Scientist: This nanobody covers a helix, an adjoining strand and the loop between them on a glutaredoxin-like domain from Gammaproteobacteria.

The target sequence is: MGAELILYTREGCHLCEQMQRELVILKDWPEFQLRIVDIDEDPALRERFNEKVPVLTLGEDIICCHRLDRHGLAAALRPD

The starting binder is: QVQLQESGGGLVQAGGSLRLSCAKSGRTKSLGPMGWFRQAPGKEREFVAAILWLAGDTNYADSVKGRFTILRDKGMNTAYLQMNSLEPEDTAVYYCAAAEKIYIRGYYFDFWGQGTQVTVSS

Structure prediction before any mutation:
Amino acid sequence: MGAELILYTREGCHLCEQMQRELVILKDWPEFQLRIVDIDEDPALRERFNEKVPVLTLGEDIICCHRLDRHGLAAALRPD
Amino acid sequence: QVQLQESGGGLVQAGGSLRLSCAKSGRTKSLGPMGWFRQAPGKEREFVAAILWLAGDTNYADSVKGRFTILRDKGMNTAYLQMNSLEPEDTAVYYCAAAEKIYIRGYYFDFWGQGTQVTVSS
């Protein structure tokens, strides 16, 4: 059973597409699941993440924005 | 919930082609992957193809590579499976699937269509 990451996106966001591609190739890392969320469907998310997408989170923690932070993600996925 | 509506199955001669369609609808927008599975009589359901909804990247079972193509149309909220060079061994019930999550180590799907029969005759 792995961690659930959320990737916050917006329609037409090329950086969001790129971050998804970089995430799905991490098959040798600790297991995780990735959920994709469109911020424009929720006014609260739009207010929180407007112009920051893509935003990658684990729970309440923002791991990175715009570009994948591999070191930050690896630290977040460590057990305990 | 996500609802999946399949179409395009039928009977076709070996060497022929079919295109399956799967429209998704529902109250929860889903940006997770979509895929196709199939189940032949007496066999377990097997993976055929999947597509990442956001990025558009695809993955295929070895048995169908080069013959089948999965496509998506984000505007129509629809995935397709173009099946070419069909063989009798492709005969199966084909299921559309969708997920809200991407499981990094495999293709696991939460929502399934009812299936559409594809029969390939010699």
């Amino acid at each position: 059973m792995g961690a659930e990451l959320i990737l916050y996106t917006r329609e037409g966001c090329h950086l969001c597409e790129q971050m998804q591609r970089e995430l799905v190739i991490l098959k040798d890392w600790p297991e995780f699941q990735l959920r994709i969320v469109d911020i424009d469907e929720d006014p609260a998310l739009r207010e929180r993440f407007n112009e920051k997408v893509p935003v990658l989170t684990l729970g309440e923690d923002i791991i990175c924005c715009h570009r994948l932070d591999r070191h930050g993600l690896a630290a977040a996925l460590r057990p305990d | 919930q996500v609802q999946l509506q399949e179409s395009g199955g039928g009977l076709v001669q070996a060497g022929g082609s079919l295109r399956l369609s799967c429209a998704k609808s529902g109250r929860t927008k889903s940006l997770g992957p979509m895929g196709w599975f199939r189940q032949a009589p007496g066999k377990e359901r097997e993976f055929v193809a999947a597509i990442l909804w956001l990025a558009g990247d695809t993955n295929y079972a070895d048995s169908v590579k080069g013959r089948f193509t999965i496509l998506r149309d984000k505007g129509m909220n629809t995935a397709y499976l173009q099946m070419n060079s069909l063989e009798p061994e492709d005969t199966a019930v084909y299921y559309c699937a969708a997920a809200e999550k991407i499981y990094i180590r495999g293709y696991y799907f939460d929502f399934w269509g009812q299936g559409t029969q594809v029969t390939v005759s010699s």

Colleague: All structures and binding changes here come from computer predictions, with nothing measured at the bench. Numbering runs sequentially along each chain, without an antibody scheme. The binder's CDR1 loop meets the strand's end, CDR2 faces the helix, and CDR3 follows the strand toward the target's loop. The starting design is the current lead.

Scientist: In CDR2, L54 rests against the target's helix at C16, E17 and Q20. What's the likely effect of L54V?

Colleague: Likely a loss in binding. The mutant has no reliable placement, so its contacts are unknown. Valine is shorter and may not reach the helix as well.

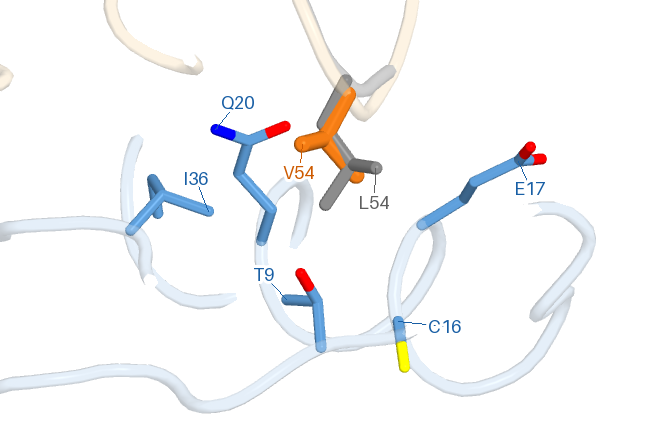
L54V near target C16, E17 and Q20, with the old side chain gray, the new one orange and target residues blue. Each close-up shows one of several predicted models, with close polar atoms joined by dashes; the text goes by what most predictions agree on, which may be fewer bonds.

Scientist: CDR3's I104 touches target V24 and F32. Would you expect I104W to loosen the binder's hold?

Colleague: Yes, it's predicted to loosen, and the docking becomes uncertain. Tryptophan is hydrophobic too, but its rigid double ring may be too bulky here.

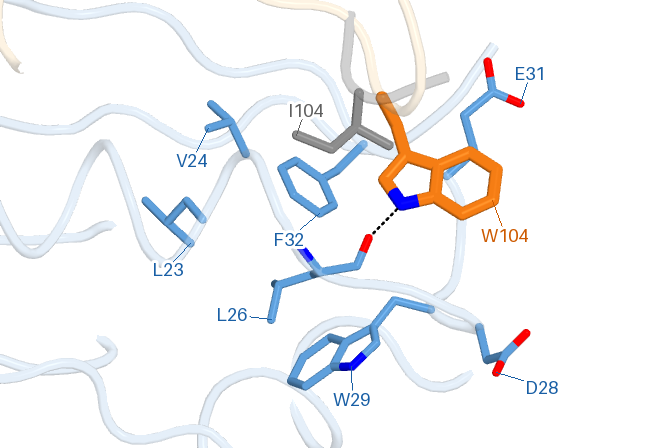
I104W near target V24, W29 and F32.

Scientist: CDR2's L52 also leans on target V24. With L52R, does the binder become less sticky?

Colleague: Yes, far less sticky in the model, with no trustworthy arrangement. A charged group probably makes a poor partner for valine's hydrocarbon side chain.

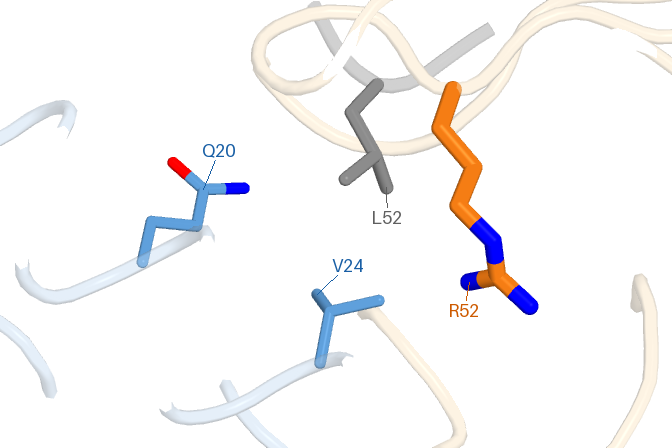
L52R beside target Q20 and V24.

Scientist: CDR1's L31 contacts target I36 and D38. CDR3's I102 touches target Q20, V24 and L34, and pairs backbones with L34. What would L31G with I102M do?

Colleague: Likely weaken binding, and the complex is poorly defined. Glycine removes a side chain and methionine adds flexibility, but either change could be responsible.

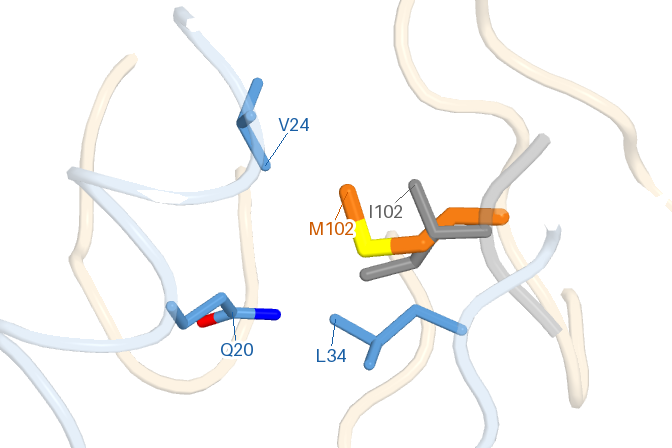
I102M near target Q20, V24 and L34.

Scientist: CDR3's Y103 lies against Q33 on the target's strand. Would Y103K loosen the hold?

Colleague: Yes, a looser hold is expected. No clear binding mode emerges, though I suspect lysine can't replace the ring's broad, flat surface.

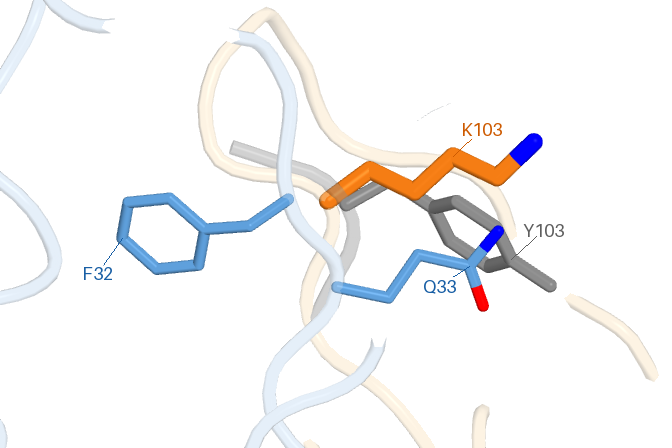
Y103K beside target F32 and Q33.

Scientist: CDR3's K101 forms a salt bridge with target E4 and a hydrogen bond with target Q33, Y103's partner. Is a mutant with K101Q and Y103E less sticky?

Colleague: Yes, predicted to be much less sticky, with no settled position. Losing the ring and making the loop more negative near acidic target residues could both hurt.

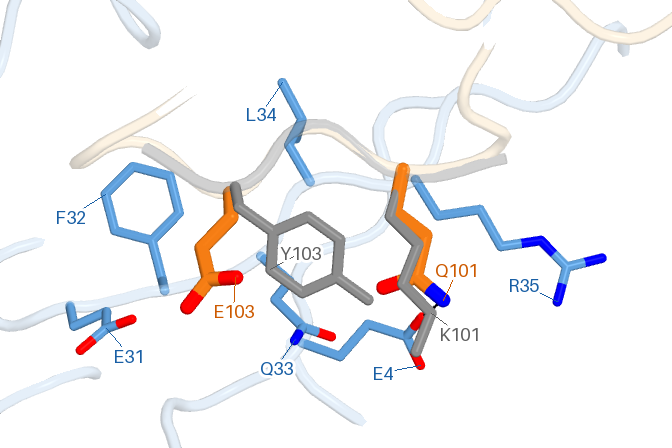
K101Q and Y103E near target E4, E31 and Q33.

Scientist: CDR1's K29 bridges to target D38 and touches E41, while CDR2's D57 bridges to target R21. What's the likely effect of K29T with D57E?

Colleague: Likely a loss, and the model can't place the mutant with confidence. Threonine drops a charge and glutamate lengthens a side chain, so either salt bridge might suffer.

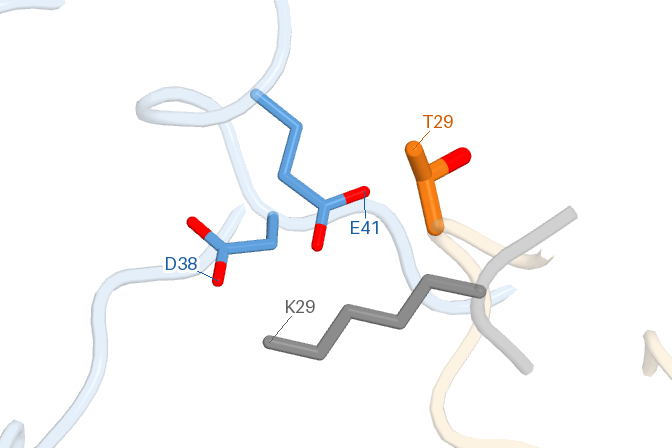
K29T near target D38 and E41, with the variant laid onto the earlier design's pose.

Scientist: CDR3's R105 hydrogen-bonds to the backbone of target K27 and W29 and touches E31. Would R105E loosen the hold when paired with L31S, at the contact with target I36 and D38?

Colleague: Yes, greatly, by prediction, and the geometry is unresolved. Glutamate can't donate those hydrogen bonds and may repel target E31, while serine offers little packing. Their shares can't be separated.

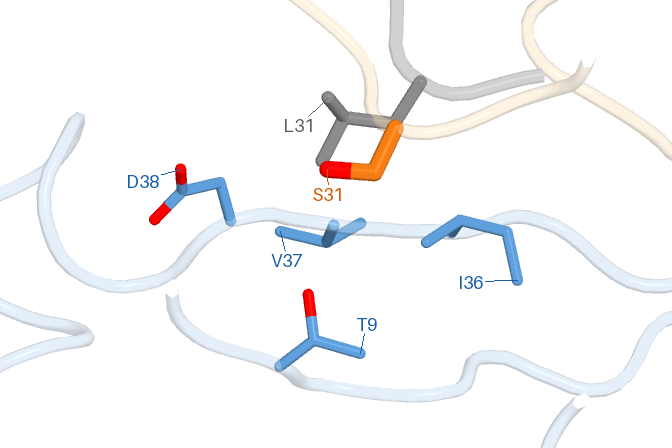
L31S near target I36, V37 and D38.

Scientist: Take L31R, at that same strand contact, with I104D, facing target V24 and F32. Does the binder become less sticky?

Colleague: Yes, the computed drop is large, with no dependable docking. Both changes put charges against hydrophobic groups, which plausibly costs favorable contact with water.

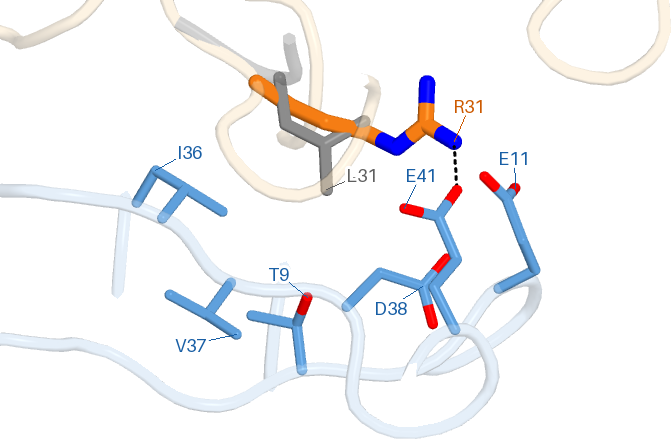
L31R near target I36, D38 and E41.

Scientist: What would R105F do alone, where arginine meets the target's loop at K27, W29 and E31?

Colleague: Likely reduce binding. The placement is doubtful, but phenylalanine has neither hydrogen-bond donors in its side chain nor a charge to complement that loop.

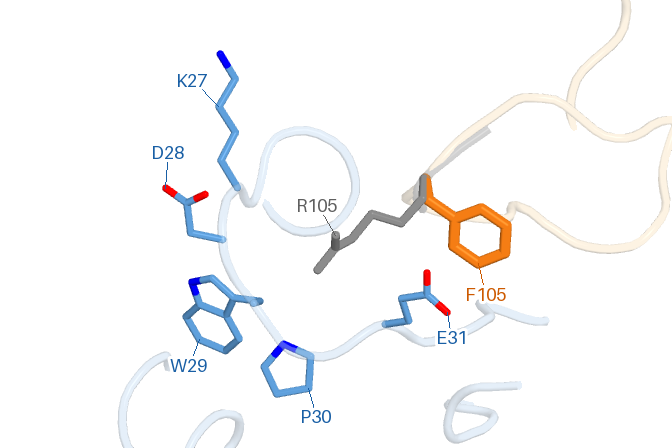
R105F beside target K27, W29 and E31.

Scientist: CDR2's A55 touches target R21, and its backbone hydrogen-bonds to Q20 and R21. Would A55S loosen the hold alongside I104Y, at the contact with target V24 and F32?

Colleague: Yes, it loosens in the prediction, leaving no convincing complex. Another large ring at 104 may fit badly, though serine could contribute too.

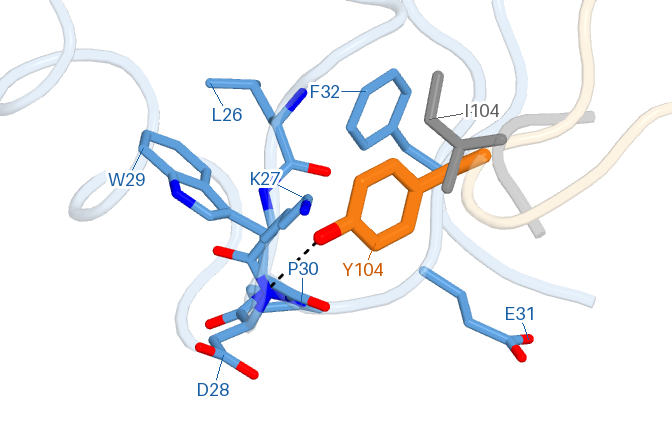
I104Y near target L26, W29 and F32.

Scientist: Consider L54K, on the target's helix by C16, E17 and Q20, with R105M, at the target's loop. Is that less sticky?

Colleague: Yes, by a wide predicted margin, and the contacts can't be assigned. Methionine gives up arginine's hydrogen bonds, and lysine may pack less well than leucine despite target E17 nearby.

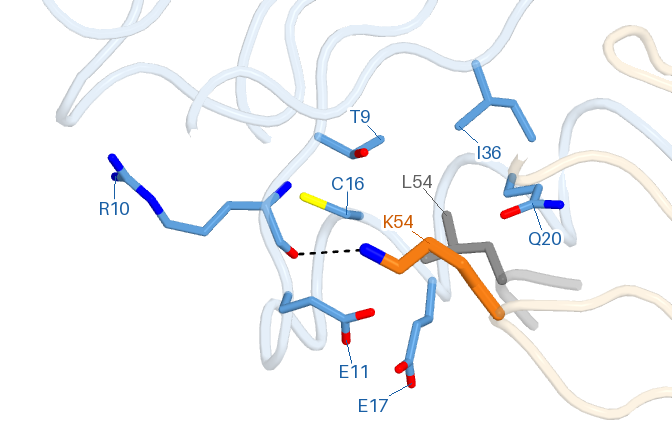
L54K near target C16, E17 and Q20.

Scientist: Back to K29 and its partners, target D38 and E41. What's the likely effect of K29E?

Colleague: Likely a loss. The orientation is uncertain, but an acid facing two acids presumably swaps attraction for repulsion.

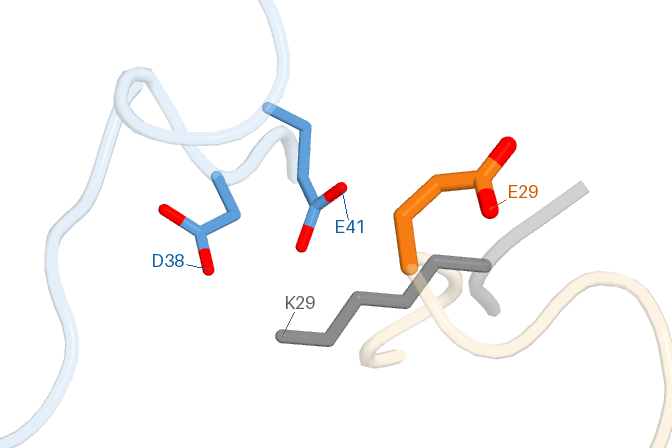
K29E beside target D38 and E41.

Scientist: Would K29Y, against those same two residues, loosen the hold?

Colleague: Yes, it's modelled as looser, again without a clear position. Neutral and acidic replacements both fall short, suggesting the positive charge itself matters.

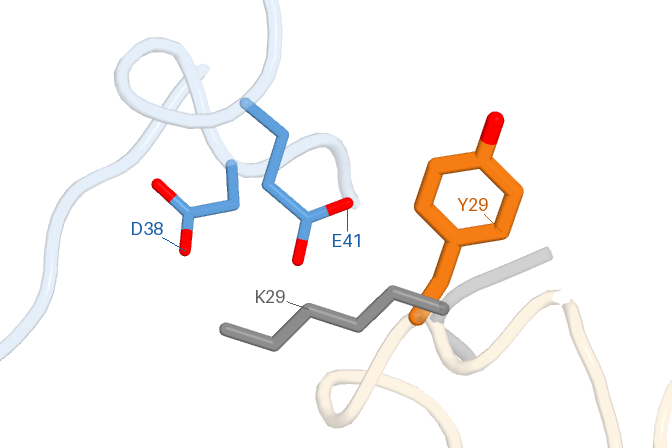
K29Y beside target D38 and E41.

Scientist: I102 touches target Q20, V24 and L34, and I104 touches target V24 and F32. With I102T and I104L, does the binder become less sticky?

Colleague: No, it's predicted to become stickier, and this mutant becomes the current lead. T102 loses the packing but keeps the backbone hydrogen bond to target L34. L104 now contacts target V24, L26, W29, E31 and F32, and its backbone hydrogen-bonds to E31. The binder's L54 also picks up target T9 and I36. Leucine branches farther from the backbone than isoleucine and may suit this patch better, but neither change is tested alone.

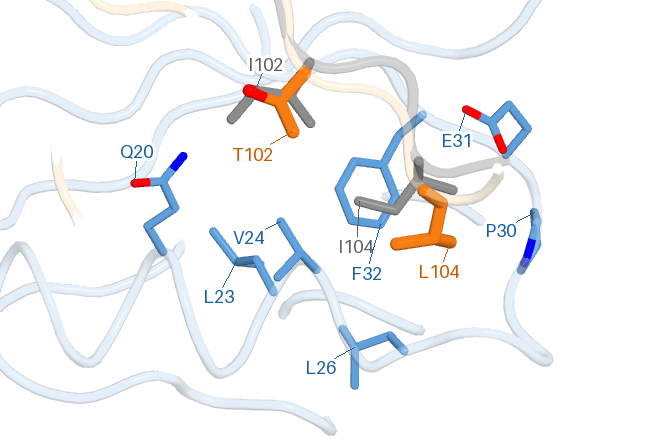
I104L and I102T near target Q20, V24, L26 and F32.

Scientist: With L104 in that patch, R105 has its loop hydrogen bonds plus a salt bridge to target E31. What would L104K with R105K do?

Colleague: Likely cause a large loss, with no credible arrangement. Lysine at 104 brings charge into hydrophobic surroundings. At 105 it keeps the charge but lacks arginine's forked head, so both may contribute.

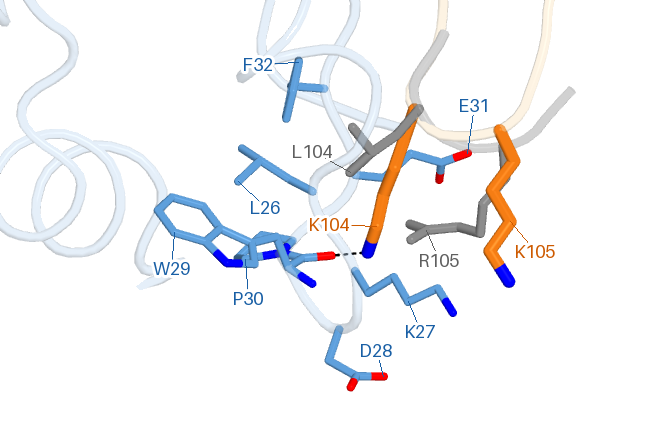
L104K and R105K near target L26, W29, E31 and F32.

Scientist: K101 still has its salt bridge to target E4 and hydrogen bond to Q33. Would you expect K101W to loosen the hold?

Colleague: No, it's predicted to tighten it, and the current lead takes on W101. Those polar bonds go, but the ring lies across target E4, Q33, L34 and R35. The binder's E100 now touches target R35 and Y103 hydrogen-bonds to target Q33, while L54 loses target T9. Broad packing on the strand seems to outweigh the salt bridge.

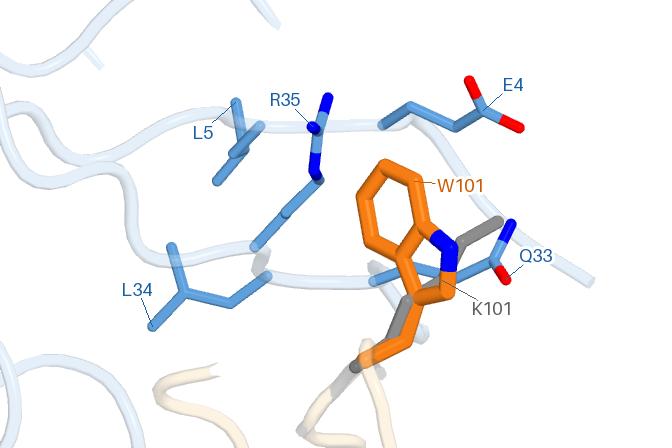
K101W over target E4, Q33, L34 and R35.

Scientist: Y103 now both touches and hydrogen-bonds to target Q33. Is the Y103Q mutant less sticky?

Colleague: Yes, much less in the model. Glutamine still touches target Q33, but the hydrogen bond disappears, and neighboring L104 loses both its packing and its hydrogen bond with target E31. The ring may help position this stretch of CDR3.

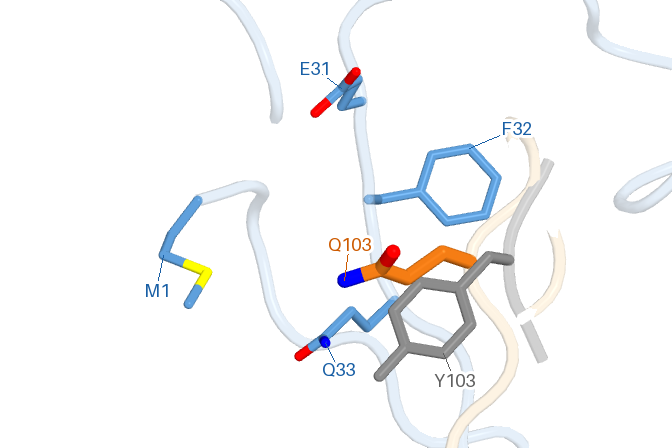
Y103Q near target E31, F32 and Q33.

Scientist: CDR1's T28 only grazes target E41. What's the likely effect of T28R?

Colleague: Likely a gain, so R28 joins the current lead. It sits close to target R35, another positive charge, so the contacts don't explain the improvement.

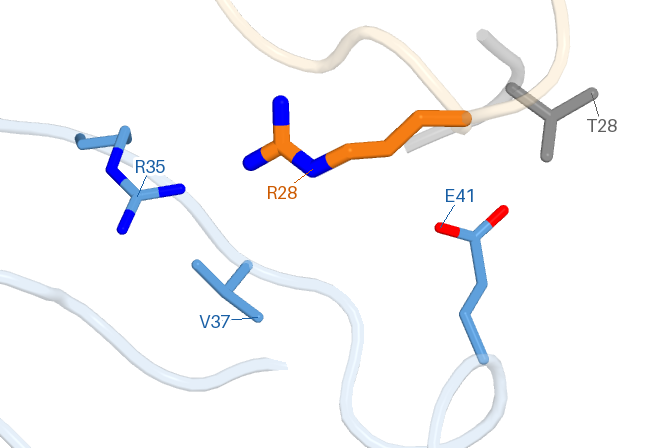
T28R near target R35, V37 and E41.

Scientist: Which design comes out best overall?

Colleague: That one, carrying T28R, K101W, I102T and I104L. Its predicted binding is far better than the start's, with moderate confidence in the interface.

Its sequence is: QVQLQESGGGLVQAGGSLRLSCAKSGRRKSLGPMGWFRQAPGKEREFVAAILWLAGDTNYADSVKGRFTILRDKGMNTAYLQMNSLEPEDTAVYYCAAAEWTYLRGYYFDFWGQGTQVTVSS

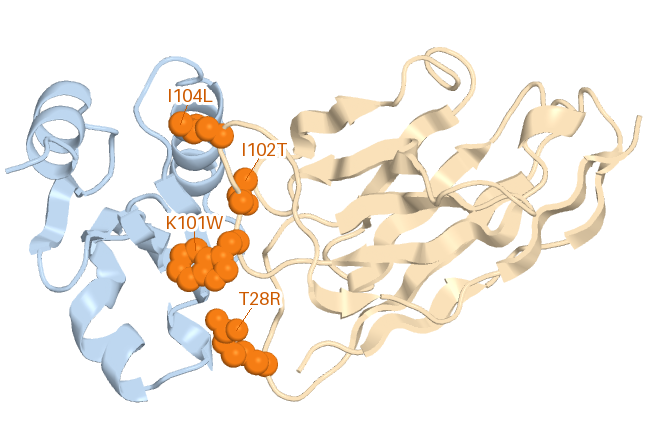
The final complex, with the target pale blue, the binder pale orange and side chains that differ from the start as orange spheres.

Scientist: So what does this target want from a binder?

Colleague: The predictions favor leucines at binder positions 52 and 54 against the helix, and at 104 in the patch around target V24 and F32. Along the strand, they favor broad rings at 101 and 103, with 102 keeping its backbone bond to target L34. They also favor lysine at 29 for target D38, and arginine at 105 for the loop's backbone and E31. Arginine at 28 helps for unclear reasons. The binder's L31, A55 and D57 keep their contacts, though none is changed alone. The predictions argue against charges at the hydrophobic contacts, large rings at 104, and giving up the ring at 103 or the positive charges at 29 and 105.